The target was the bacterial small ribosomal subunit protein uS17.

Target sequence: MKKLKGTIVSDKMEKTRVVEISRLKKHSLYKKFIKVTRRFKAHDEKNEYKTGDEVIIEETRPISKDKRWKIVEKTKENKASEANETNEANEASEANEAIS

Starting minibinder: DDDFGEYSREEYLEMGYYLLNGLREVRRERPSPDVDRKFNGLKIQIRFVEAGKMSSELYENMMVLMVKIFDIVTAFENQ

Predicted starting complex, target first:
């Protein structure tokens, strides 16, 4: 499934934002984890998202040759309506029981 | 070619355990509420993955948390 979370790093283009997304992967040769970062162009019809905003992008039909993503929402620091019907997000943000 | 493809449950667990161990060191040397929250949050997410109760959205949330933890652990190591 094709929703990704990232940060807007450019808002210079009309109706287009560059979103930077990072993931961890295991380096196949050295068996170490590395951070891989990639930039995606995402559609913002109303030009409402700005550099620095954390957003969710969703894969869509190609809007142009380079643009197959759209911004669906801004992730506020712990968006309460992030509705997966369980309370995983709440538990993750509420991890105040420090047990090692 | 797609470093952003989906990972298996086992791959998420492997990443989670690795980062939990790294963050345990940071937590011991430089305790802070933010580190504590991230540590406990990762433990909870690992528990959900172990139970098989994850959706694609939840895996994405876990990945975001793991990247943030990775940055903390790496910065600590490089100080």

The structures and binding effects that follow, however plausible, were all computed rather than measured.

We begin with E29→K and E60→L in the binder, which together were predicted to boost binding. Position 29, in the first helix, made no steady contact either way. In the third helix, E60 had formed a salt bridge with target R23 and a hydrogen bond to the backbone of K5. Leucine gave up both and packed against target K3, L4 and I56, suggesting that this patch suits a nonpolar side chain. Binder F4 and G5 also gained backbone hydrogen bonds to target R23. This variant became the incumbent.

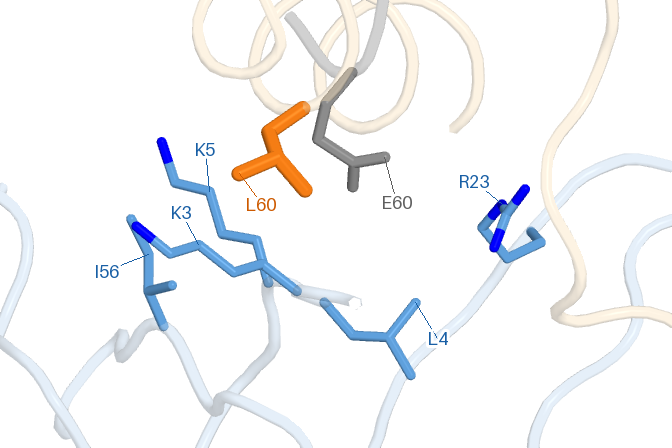
Binder E60→L beside target K3, L4, K5, R23 and I56, with the old side chain gray, the new one orange and target residues blue. The close-ups each come from a single predicted structure, whose polar contacts are dashed; some don't hold up in repeat predictions, and the text doesn't count them.

With G5→E and L60→E, the modelled interaction got weaker. The binder shifted, and position 5, in its opening loop, lost the backbone bond to target R23. Glutamate at 60 touched only target L4, letting go of K3 and I56. Either loss could have mattered, and the incumbent stayed.

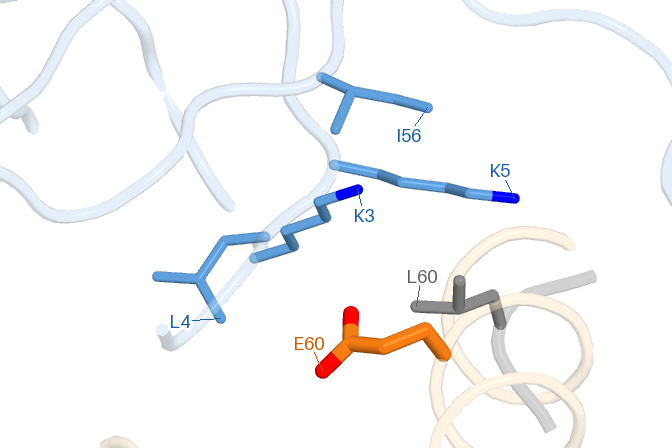
Binder L60→E with target K3, L4, K5 and I56.

Next came E14→P in the first helix, and predicted affinity decreased. The glutamate had lain against target K26 and F33, pairing its charge with the lysine, whereas proline only grazed F33. The missing salt bridge is a likely cause, although proline may also have strained the helix.

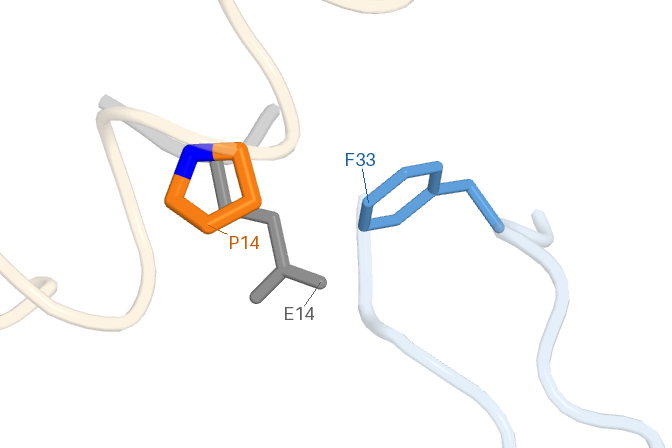
Binder E14→P near target F33, with the old binder laid onto the new pose.

L42→W, in the second helix, was predicted to diminish binding. Neither side chain held a contact with the target, though binder V67 lost touch with target L24. Perhaps leucine supports the binder's own packing, but the contacts offer no direct explanation.

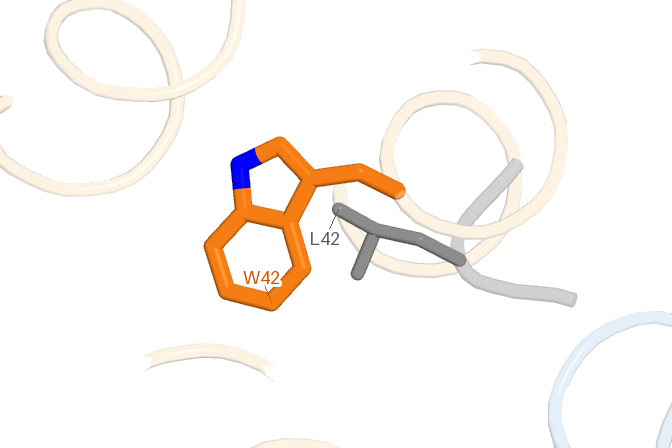
Binder L42→W, with no target residue close enough to draw.

K38→N with F48→M left predicted affinity about the same. Both sit in the second helix, where position 38 made no steady contact and F48 had only brushed target E88. Methionine lost that touch and the pose moved, apparently at little cost. Like every tie, this variant was set aside.

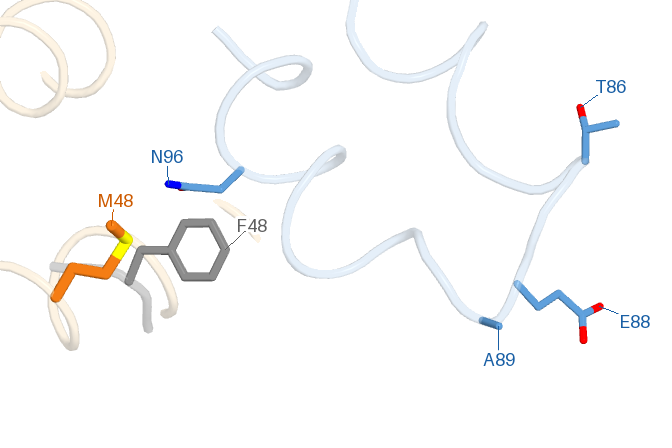
Binder F48→M with target T86, E88, A89 and N96.

Pairing L19→M with L60→E brought a predicted loss. Methionine, in the first helix, rested on target L24 just as leucine had. Glutamate at 60 regained its salt bridge to target R23 but abandoned K3, L4 and I56. The variants so far suggested that nonpolar packing here was worth more than the charge pair, though none had changed position 60 alone.

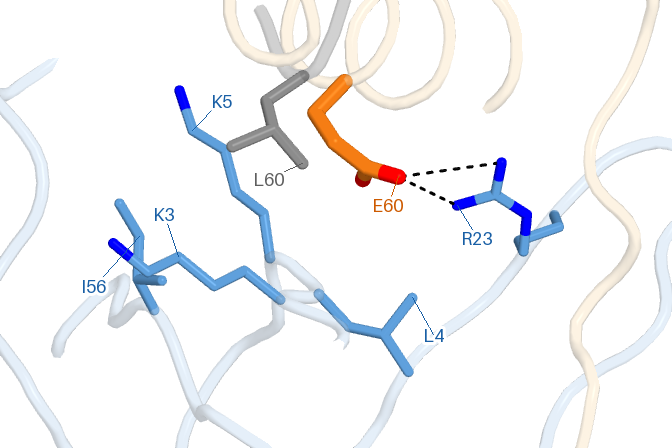
Binder L60→E among target K3, L4, K5, R23 and I56.

For Y18→E and L19→K, the modelled interaction held roughly steady. Glutamate kept the tyrosine's contact with target F33 and added a hydrogen bond to its backbone, while lysine still leaned on target L24. The carbon stretches of these charged side chains may have stood in for the old packing.

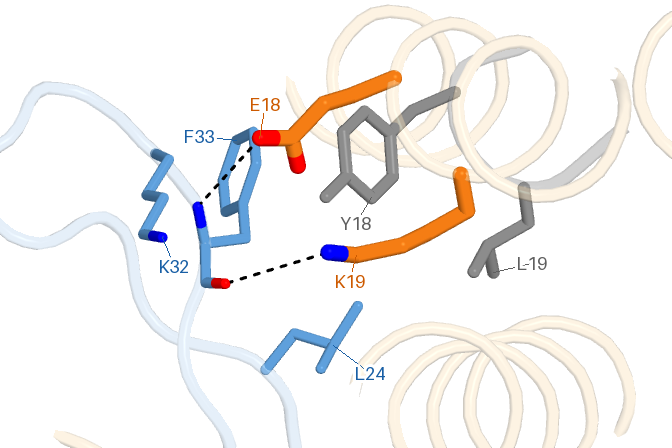
Binder Y18→E and L19→K beside target L24, K32 and F33.

R37→A together with L42→R produced a large predicted loss. Neither of these second-helix positions had held a contact with the target, yet the variant could not be placed with confidence. Replacing L42 had now twice accompanied a setback, which would fit a structural role, but the loss of binder R37 could also have been responsible.

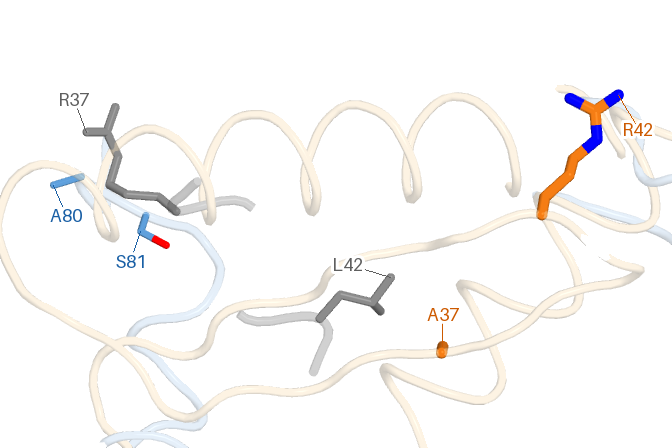
Binder R37→A and L42→R near target A80 and S81, with the variant laid onto the earlier design's pose.

L58→E, in the third helix, increased predicted affinity. Neither residue had a steady partner on the target. Elsewhere, binder F4 reached target L4 and binder M63 regained target L24, while binder E57 drew near the like-charged target E73. The benefit seemed indirect, and these mixed adjustments do not clearly account for it. This became the new incumbent.

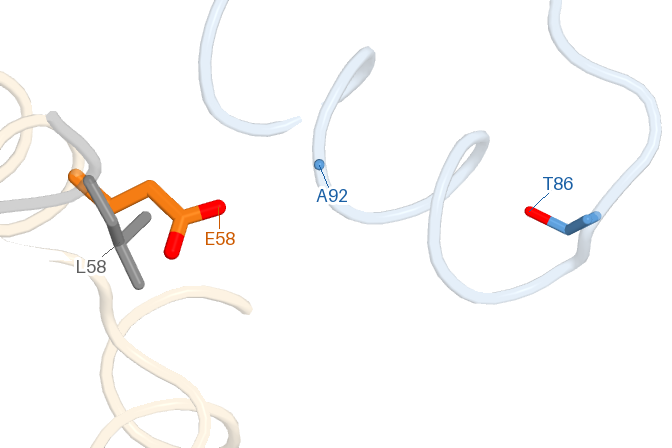
Binder L58→E with target T86 and A92.

When L60→Y was combined with V64→R, the modelled interaction got much weaker. In the incumbent, L60 covered target K3, L4, K5 and I56, but tyrosine retained only K5. One helical turn along, arginine gave up valine's contact with target K5, kept I99, and gained a hydrogen bond to T7 and a salt bridge to E54. Those polar bonds did not rescue the variant, perhaps because the bulkier pair fitted poorly against the target's strands.

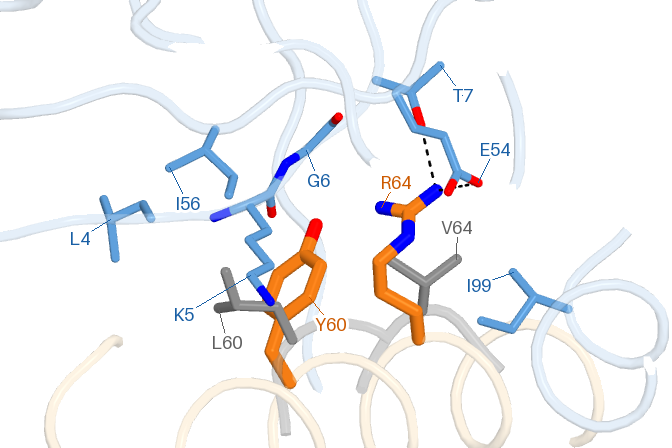
Binder L60→Y and V64→R with target L4, K5, T7, E54, I56 and I99.

L65→D, also in the third helix, made little difference to predicted binding. Leucine had packed against A98 and I99 in the target's helical tail, and aspartate touched neither. The pose shifted, and binder I44, Q45 and K53 lost tail contacts too, suggesting that this region contributed little.

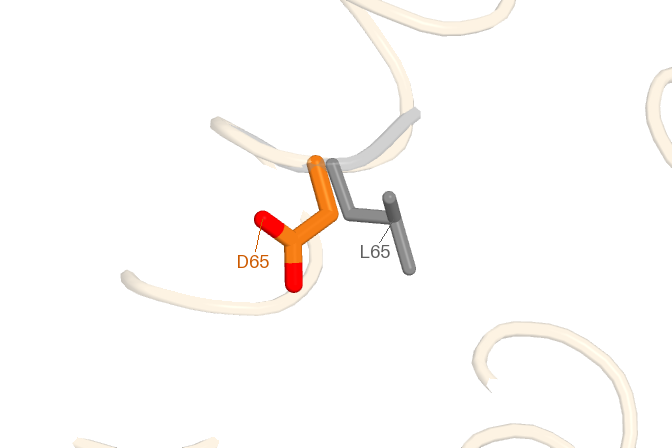
Binder L65→D, with the old binder laid onto the new pose and no target residue close enough to draw.

F4→L and E57→D left the modelled interaction essentially unchanged. The loop phenylalanine had spread across target L4, I21, R23, V36, T37, R38 and F40. The smaller leucine packed against only L4 and F40, but kept the backbone bond to R23 and added one to target K2. In the third helix, aspartate exchanged the unfavorable approach to target E73 for a salt bridge with K3. Better polar contacts may have offset the reduced packing.

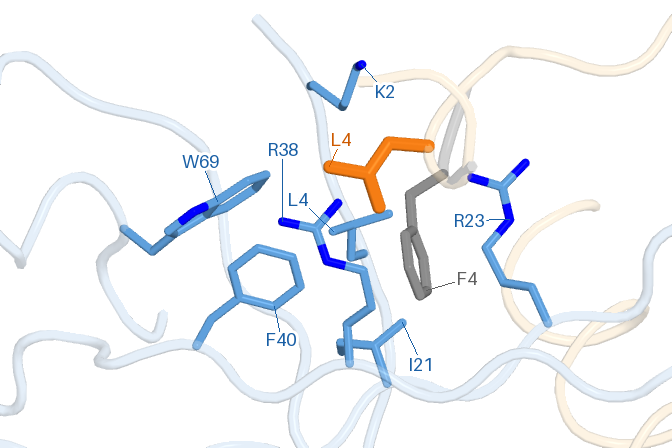
Binder F4→L among target K2, L4, I21, R23, R38 and F40.

Predicted affinity also stayed level with Q45→A. Shortening this second-helix side chain removed its contact with target A95, and the binder's salt bridge from K53 to target E88 disappeared as well. Again, the tail contacts looked dispensable.

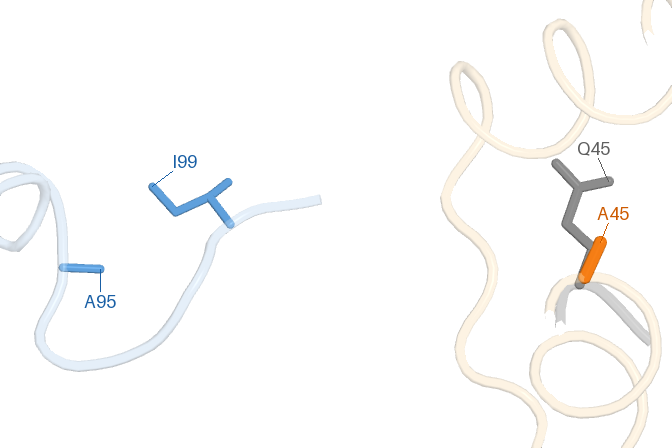
Binder Q45→A near target A95 and I99.

D3→P with V49→T gave a predicted gain. In the opening loop, aspartate had formed a salt bridge with target K25. Proline lost that bridge but packed against K25 and V36, and its backbone bonded to target R23 as binder F4's bond there lapsed. Its rigid ring may have steadied the loop against the target's strands. Position 49, in the second helix, made no steady contact, though its share of the gain is unknown. Both changes entered the incumbent.

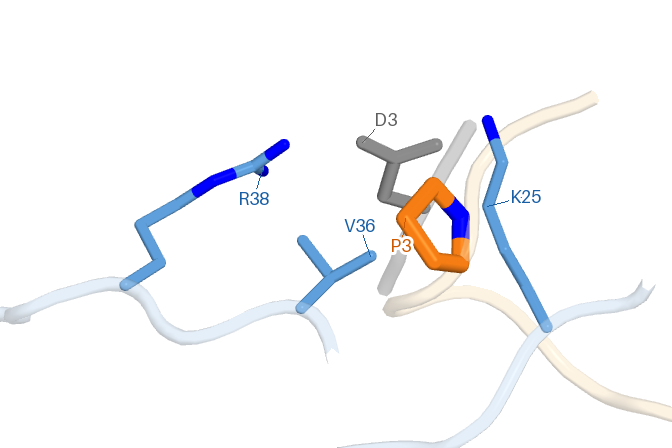
Binder D3→P beside target K25, V36 and R38.

M62→F was about neutral for predicted binding. This third-helix position stayed clear of the target with either residue, and binder N61 and V64 lost contacts with target N96 and I99 at no evident cost.

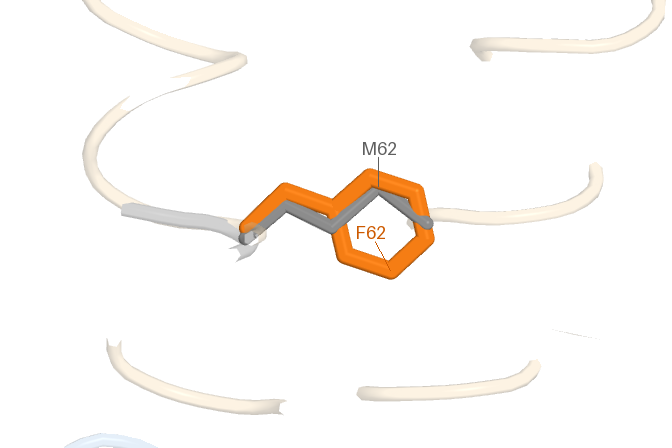
Binder M62→F, with no target residue close enough to draw.

With K43→Q and K53→L, predicted affinity scarcely moved. Position 43, in the second helix, had no partner before or after. Leucine in the following loop could not keep lysine's salt bridge to target E88, and the binder shifted, shedding further tail contacts.

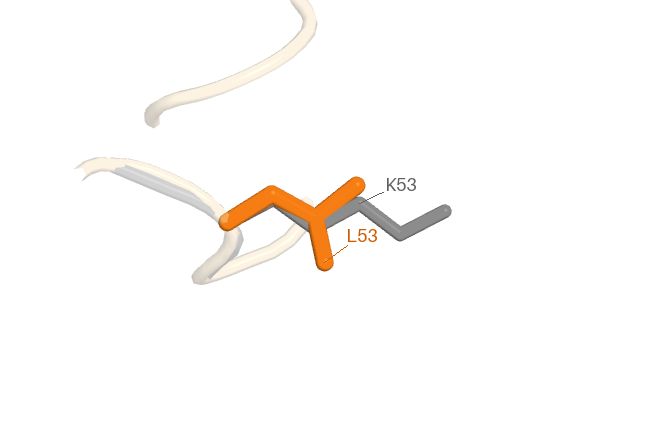
Binder K53→L, with the old binder laid onto the new pose and no target residue close enough to draw.

The best design therefore carried D3→P, E29→K, V49→T, L58→E and E60→L. It showed a large predicted gain over the start, with a confidently modelled interface.

Final sequence: DDPFGEYSREEYLEMGYYLLNGLREVRRKRPSPDVDRKFNGLKIQIRFTEAGKMSSEEYLNMMVLMVKIFDIVTAFENQ

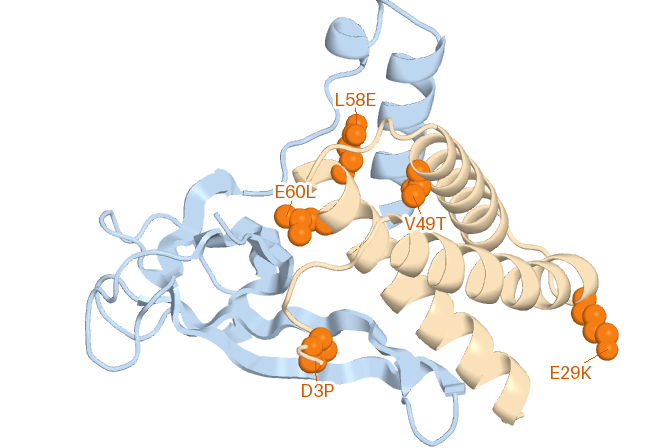
The whole final complex, with the target pale blue, the binder pale orange and side chains that differ from the start as orange spheres.

So what does this target want? The predictions favored a binder that gripped its strands: leucine at binder position 60 against target K3, L4, K5 and I56, a compact valine at 64, and an acidic residue at 14 facing target K26. They favored an opening loop with proline at 3, a nonpolar residue at 4 and glycine at 5, its backbone bonding to target R23. Binder M15, M63, V67 and F70 supplied nonpolar packing around target L24, and D71 paired with target K35, though none of these was varied.

Away from the contacts, the predictions favored glutamate at binder position 58 and keeping L42. They argued against proline at 14, glutamate at 60, and the bulky pairing of tyrosine at 60 with arginine at 64. Contacts with the target's helical tail could be lost with little predicted effect, and a new salt bridge was no guarantee of stronger predicted binding when packing on the strands was given up.